An antibody Fv against an Edaphobacter HPt domain

The target is an HPt domain-containing protein from Edaphobacter. Its site is a largely helical surface bordered by loops.

Target sequence: MERGHVRPSAGDSLHLSALELILELIMDQKTEAKVDHLIAELWRKNLPSLRDRLDMLDRAAAEAASGKLTEATRAEAQSIAHKLAGNLGMFGYPKGSEVASKMEHALKTPTSETLLTLTELAKQLRQTLPGL

Starting Fv, the first template: VH: EVQLVESGGGLVQPDGSLRLSCAVSGYGSIDLNAMNWIRQAPGKGLEWVASVYFTGSTYYNPSVKGRITISRDDSKNTFYLQMNSLRAEDTAVYYCARFDLSGDGYAFDVWGQGTLVTVSS VL: DIQLTQSPSSLSASVGDRVTITCRASQSISEEGNNYLNWYQQKPGKAPKLLIYAADKLQSGVPSRFSGSGSGTDFTLTISSLQPEDFATYYCQQYLDLPYTFGQGTKVEIK

Modelled complex:
Amino acid sequence: MERGHVRPSAGDSLHLSALELILELIMDQKTEAKVDHLIAELWRKNLPSLRDRLDMLDRAAAEAASGKLTEATRAEAQSIAHKLAGNLGMFGYPKGSEVASKMEHALKTPTSETLLTLTELAKQLRQTLPGL
Amino acid sequence: EVQLVESGGGLVQPDGSLRLSCAVSGYGSIDLNAMNWIRQAPGKGLEWVASVYFTGSTYYNPSVKGRITISRDDSKNTFYLQMNSLRAEDTAVYYCARFDLSGDGYAFDVWGQGTLVTVSS
Amino acid sequence: DIQLTQSPSSLSASVGDRVTITCRASQSISEEGNNYLNWYQQKPGKAPKLLIYAADKLQSGVPSRFSGSGSGTDFTLTISSLQPEDFATYYCQQYLDLPYTFGQGTKVEIK
Repeated sequence: MERGHVRPSAGDSLHLSALELILELIMDQKTEAKVDHLIAELWRKNLPSLRDRLDMLDRAAAEAASGKLTEATRAEAQSIAHKLAGNLGMFGYPKGSEVASKMEHALKTPTSETLLTLTELAKQLRQTLPGL
Repeated sequence: EVQLVESGGGLVQPDGSLRLSCAVSGYGSIDLNAMNWIRQAPGKGLEWVASVYFTGSTYYNPSVKGRITISRDDSKNTFYLQMNSLRAEDTAVYYCARFDLSGDGYAFDVWGQGTLVTVSS
Repeated sequence: DIQLTQSPSSLSASVGDRVTITCRASQSISEEGNNYLNWYQQKPGKAPKLLIYAADKLQSGVPSRFSGSGSGTDFTLTISSLQPEDFATYYCQQYLDLPYTFGQGTKVEIK
């Protein structure tokens, strides 16, 4: 994992032990299938939280597009985008991770131009996660 | 509900090649699964051949590694088994089976009807 | 590779009998409270059908006369009251380690 560990938030922390287990198991085909199984389990257990996170990003994009984005919402959306950028690749969605990273950068250094990209990025993010 | 339909079986000569297909219907937008080929020689038990996971990872039984490739084409909801350098011992009914990863235990919960591969001159 | 040995290899039974089939693994297939063992039924000319997953969990649509138990290296499939439609071959299967393996099968025949 190229990014550092994501600091836990209540009930949806990914997953320091999962990353460490994956790295420890990388060298063996039997070990590699267990990684796929772990990824499936973590995805399943985190699916409700993921939906909430995507909804929050949509709300932030809508508020940015209408000129109503508050600092509290921007900071929360940035944190969510950061966590998704760190995690989605592990769950088999590297394009989603890339889009989340772009959203994080737009929220981190906001300009009126970069904030207008959030609606399209939020749409792209959901497109990379079919079934959500 | 998920349905699997195999095709591509038939008679092939030794050292020949054959590609099996598994068409998947009822497949959801996000599917935590691995698609598998499992074979059964006449009058014999079941042997796992290959898997492709939702992550894109592929795994093979050592007995067939180097001669067999599993792949997927998401645009067609279809999975393939490319079989090369075929031998008489590869004669079997080949089943496509879903290994469901979405529950509290994993198993081959959906199977196709099977397609027969016969290797003889 | 993890070998699974079923006992008996075949049996004859009457409708209404209690039938017990065992599966022994060459090494433990249990980790952290999880049992990596499934049971399938196969009738001639048909694909296998999942009965029991995770050693003791009944698959949806499977009659409650089927049950599974065990852990570690020793697992059991039980049919509490054999019905005419239960005459088939039964397989255990492990997925702890690759290659995934099946037992050799147990054929249940009418007496």

Numbering runs sequentially along each chain. Binder residues are marked VH or VL, and unmarked residues belong to the target. All structures and binding effects here come from computation, not experiment.

The first variant is VH I30L+Y59D. VH Ile30 rests on Pro130, while VH Tyr59 lies against Gln29, Glu32 and Ala33 and hydrogen-bonds to Asp36 and the target backbone. With these mutations engineered in, the target is predicted to find the binder a looser partner. No reliable pose emerges, but aspartate is plausibly too short and repelled by Glu32 and Asp36.

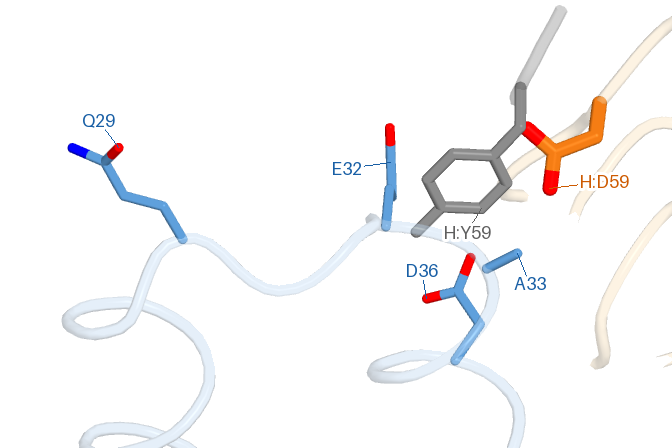
VH Y59D, with the old side chain gray, the new one orange, and target Gln29, Glu32, Ala33 and Asp36 blue. Only one of the repeated predictions is pictured each time, with dashes for its possible hydrogen bonds; some don't hold up in repeat predictions, and the text doesn't count them.

Next comes VH S29G+L32K+G103Q with VL N34R. VH Leu32 touches Trp43, the VH Gly103 backbone bonds to Arg44, and the other two lack steady contacts. Were the binder to take these on, the expected result would be a large improvement in binding, so this becomes the template. VH Lys32 lies along Ala40 and Trp43 and hydrogen-bonds to Tyr93 and the Phe91 backbone, while VL Arg34 forms a salt bridge with Glu41 despite nearby Arg44. Both probably help, though neither is tested alone.

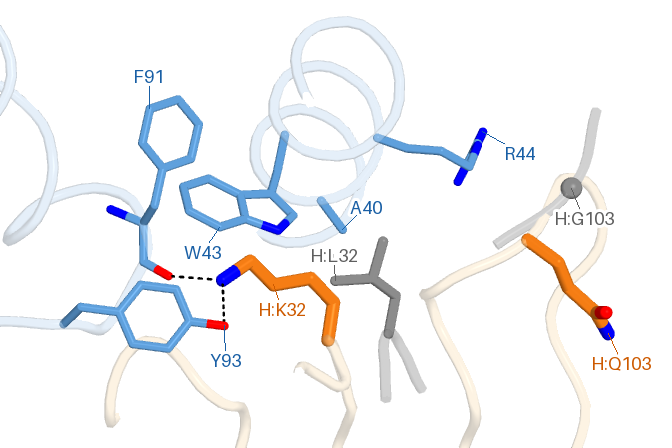
VH L32K+G103Q with target Ala40, Trp43, Arg44, Phe91 and Tyr93.

VH G29D+K32L+Q103G with VL R34D replaces both basic residues and two that graze Gly131 and Arg44. Under these mutations, the modelled interface becomes far weaker. The pose is uncertain, but leucine cannot supply lysine's hydrogen bonds, and VL Asp34 may repel Glu41.

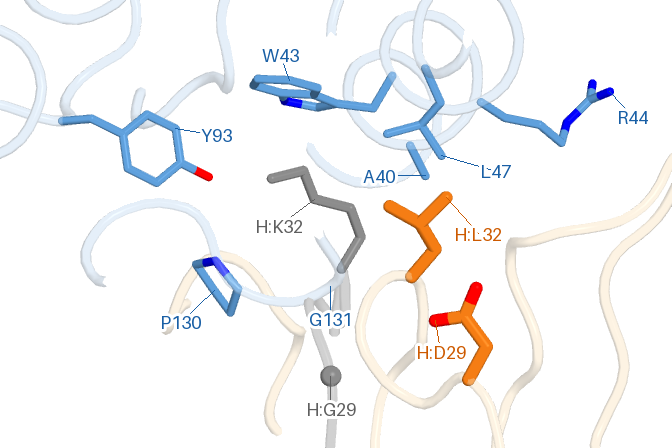
VH G29D+K32L with target Trp43, Arg44, Tyr93 and Gly131.

VH K32Y+Y59S changes the lysine bonded to Phe91 and Tyr93 and the tyrosine bonded to Asp36. Introducing the pair greatly decreases predicted affinity. VH Tyr32 packs broadly but lacks the Tyr93 hydrogen bond, VH Ser59 reaches only Gln29, and VL Asp97 loses its salt bridge to Lys34. Extra packing apparently cannot offset these losses.

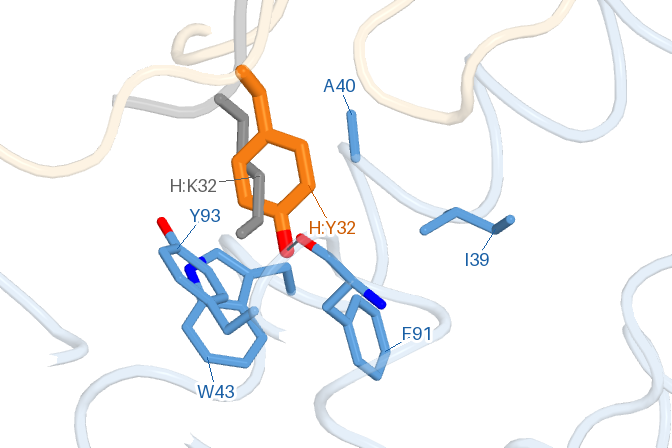
VH K32Y with target Ile39, Ala40, Trp43, Phe91 and Tyr93.

In VH I30V+N33D+T58I with VL D97E, only VL Asp97 starts with steady contacts, touching Lys30 and pairing with Lys34. The variant gains computed affinity and becomes the template. VL Glu97 keeps only the Lys30 contact, but VL Glu31 now pairs with Lys34, and VL Leu98 bonds to Lys30 backbone to backbone. The benefit may be indirect, since the mutated VH residues still make no steady contact.

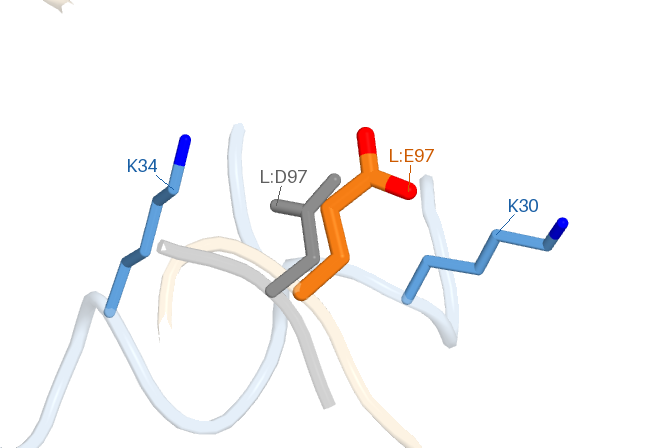
VL D97E with target Lys30 and Lys34.

VH T55A with VL L96Y alters a threonine that bonds to Asp36 and touches Ile39, and a leucine that grazes Lys34. The predicted interaction gains strength over the template, and both mutations are kept. VH Ala55 brushes Met90 and Gly92, and VH Phe54 settles against Asp36. The VL Tyr96 backbone bonds to Lys34, which loses VL Glu31, and VL Glu97 forms a salt bridge with Lys30. This resettling seems to outweigh the lost bonds.

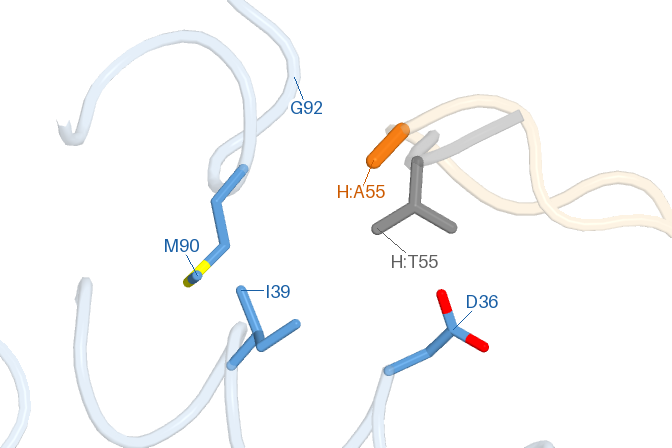
VH T55A with target Asp36, Ile39, Met90 and Gly92.

VH D31Q+F54L+F99Y+L101K changes two marginal contacts and two central ones: VH Phe54 covers Asp36, Ile39, Ala40 and Phe91, and VH Leu101 meets His37, Ala40 and Arg44. The target is expected to find this variant a far looser partner. No dependable pose shows why, but removing a ring and placing a charge near Ala40 could both spoil nonpolar packing.

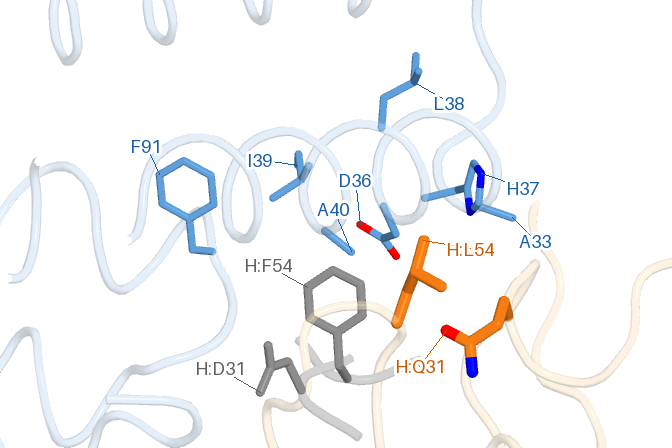
VH D31Q+F54L with target Asp36, Ile39, Ala40 and Phe91.

VH Y53L+Y106N replaces two rings lying on His37; VH Tyr53 also hydrogen-bonds to it and touches Ala33 and Asp36. Were the binder to adopt both, the predicted result would be a large loss of binding. The pose is unresolved, though His37 presumably loses much of its aromatic enclosure.

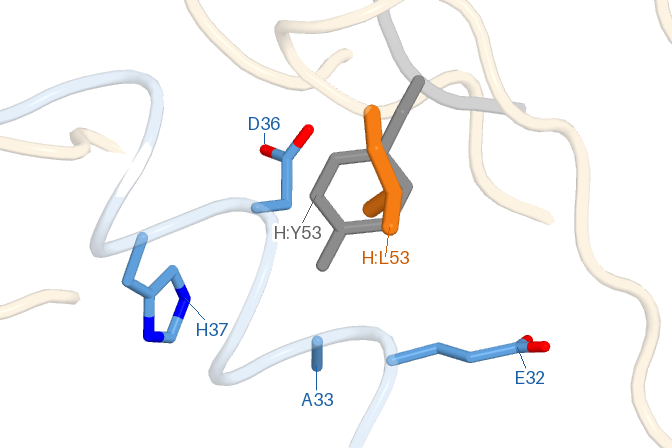
VH Y53L with target Glu32, Ala33, Asp36 and His37.

VH Y106F with VL L98Y changes one of those rings and the leucine resting on Lys30 and Ala33. Under this pair, the computed interface becomes far weaker. VH Phe106 still meets His37, but VL Tyr98 loses both packing and backbone bonding with Lys30, and VH Leu101 releases His37 and Arg44. The bulkier VL residue may displace the binder, although the missing VH hydroxyl could also matter.

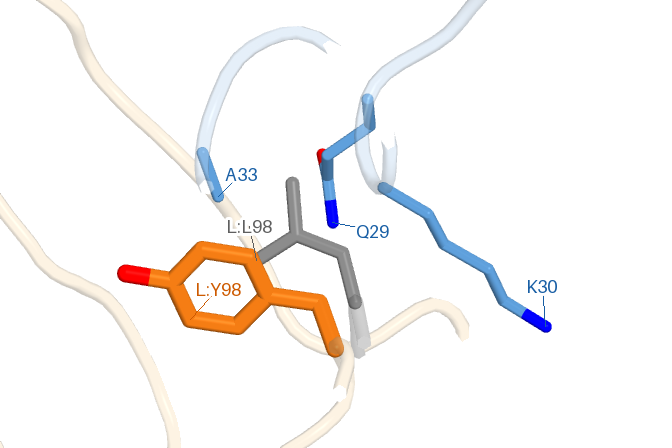
VL L98Y with target Gln29, Lys30 and Ala33.

VH K32Y+Y59Q replaces the lysine beside Trp43 and Tyr93 and the tyrosine spanning Glu32, Ala33 and Asp36. Introducing them sharply decreases predicted affinity. No trustworthy pose results. As with the earlier serine pairing, either position could be responsible.

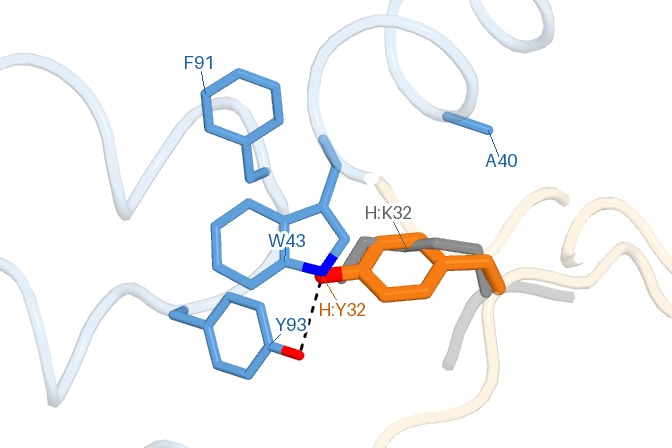
VH K32Y with target Ala40, Trp43, Phe91 and Tyr93.

VL L98F+Y100N changes the leucine on Lys30 and Ala33 and a tyrosine lightly touching Ala33 and His37. This variant loses modelled affinity. VL Phe98 meets Gln29 and Ala33 but not Lys30, and VL Asn100 has no steady partner. A ring at VL 98 again accompanies lost Lys30 contacts, suggesting that leucine fits better.

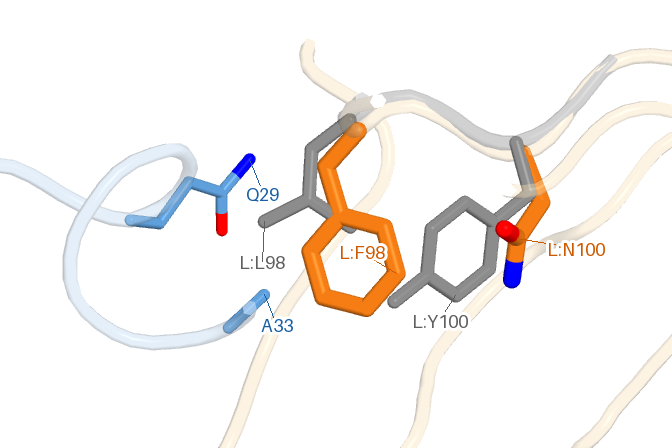
VL L98F+Y100N with target Gln29 and Ala33, the old binder overlaid on the new pose.

VH K32L+A55T with VL R34K+E97D alters the lysine bonded to Phe91 and Tyr93, the alanine near Met90, and the partners of Glu41 and Lys30. The predicted interaction loses much strength against the template. VL Lys34 still pairs with Glu41, VL Asp97 shifts its salt bridge to target Lys34, and VH Thr55 regains Asp36 as VH Phe54 leaves it. VH Leu32 packs without hydrogen bonding, a likely contributor among several.

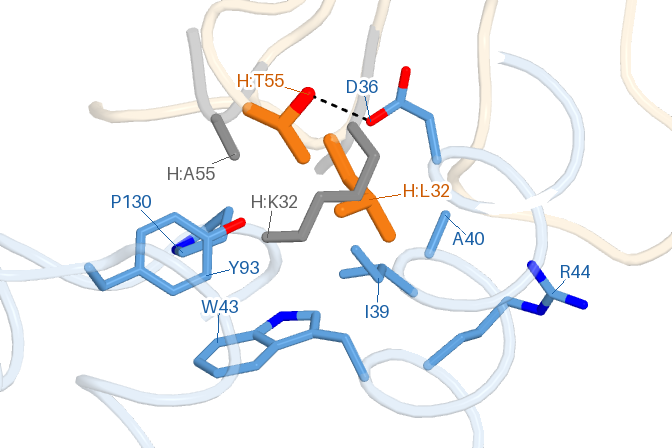
VH K32L+A55T with target Asp36, Ile39, Trp43 and Tyr93.

VH G28N replaces a glycine with no steady target contact. With it engineered in, the target is predicted to find the binder a tighter partner, and the variant becomes the template. VH Asn28 only brushes Pro130 and Gly131, but the backbones of VH Gly29 and VH Val30 now bond to Tyr93 and Trp43 respectively, and the valine meets Leu47. The mutation probably acts by reshaping its loop.

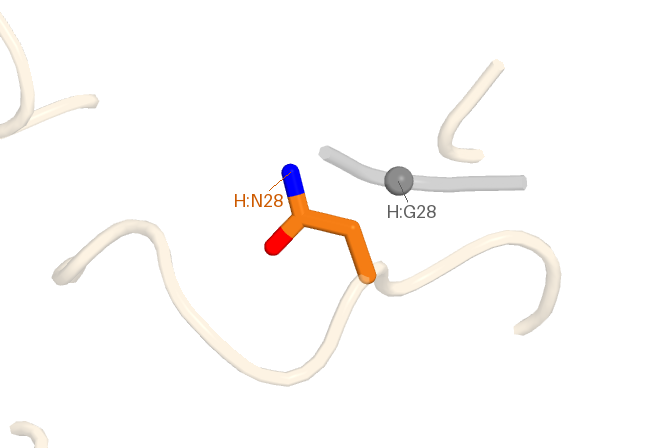
VH G28N, the old binder overlaid on the new pose, with no target residue near enough to draw.

VH Y53I replaces the tyrosine that lies on Ala33, Asp36 and His37 and hydrogen-bonds to the histidine. Were the binder to take it on, a large loss of binding would be expected. The pose is uncertain, but isoleucine offers neither a flat ring nor a hydroxyl, which could also explain the earlier result with leucine.

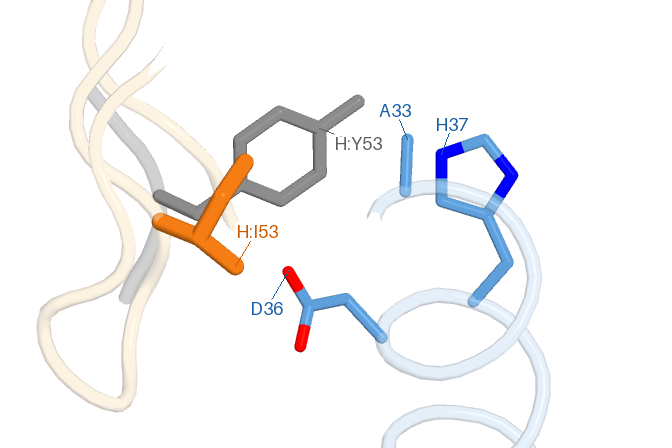
VH Y53I with target Ala33, Asp36 and His37.

The best design carries VH G28N+S29G+I30V+L32K+N33D+T55A+T58I+G103Q and VL N34R+L96Y+D97E. It is predicted to bind far better than the start, with a confidently modelled interface.

Final sequence: VH: EVQLVESGGGLVQPDGSLRLSCAVSGYNGVDKDAMNWIRQAPGKGLEWVASVYFAGSIYYNPSVKGRITISRDDSKNTFYLQMNSLRAEDTAVYYCARFDLSQDGYAFDVWGQGTLVTVSS VL: DIQLTQSPSSLSASVGDRVTITCRASQSISEEGRNYLNWYQQKPGKAPKLLIYAADKLQSGVPSRFSGSGSGTDFTLTISSLQPEDFATYYCQQYYELPYTFGQGTKVEIK

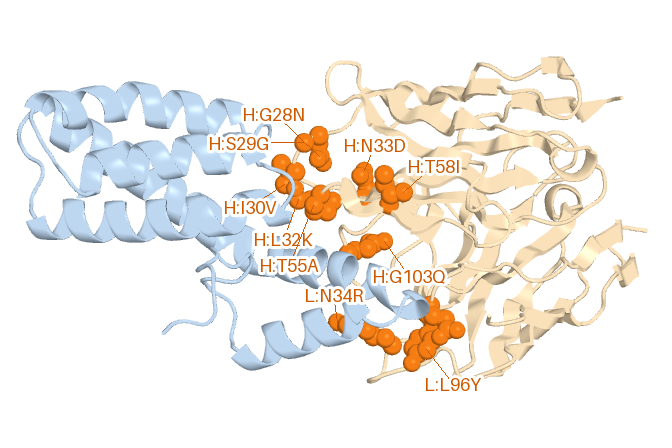
The final complex, with the target pale blue, the binder pale orange, and side chains that differ from the start as orange spheres.

The predictions favor aromatic and nonpolar side chains along the target helix: VH Tyr53, VH Tyr106 and VL Tyr100 around His37, VH Tyr59 across Glu32 and Ala33, and VH Phe54 and VH Leu101 at Ala40. The hydroxyls of VH Ser57 and VH Tyr59 serve Asp36. Of these positions, only VH 53 is tested alone.

Around this core, they favor lysine at VH 32, which combines packing with hydrogen bonding, and asparagine at VH 28, with the adjacent backbone reaching Trp43 and Tyr93. They also favor a positive VL 34 opposite Glu41, glutamate at VL 97 opposite Lys30, and leucine at VL 98. The clearest thing to avoid is an aliphatic residue at VH 53. Combined mutations also argue against replacing VH Lys32 or VH Tyr59, placing a ring at VL 98, or setting acidic side chains against the target's own.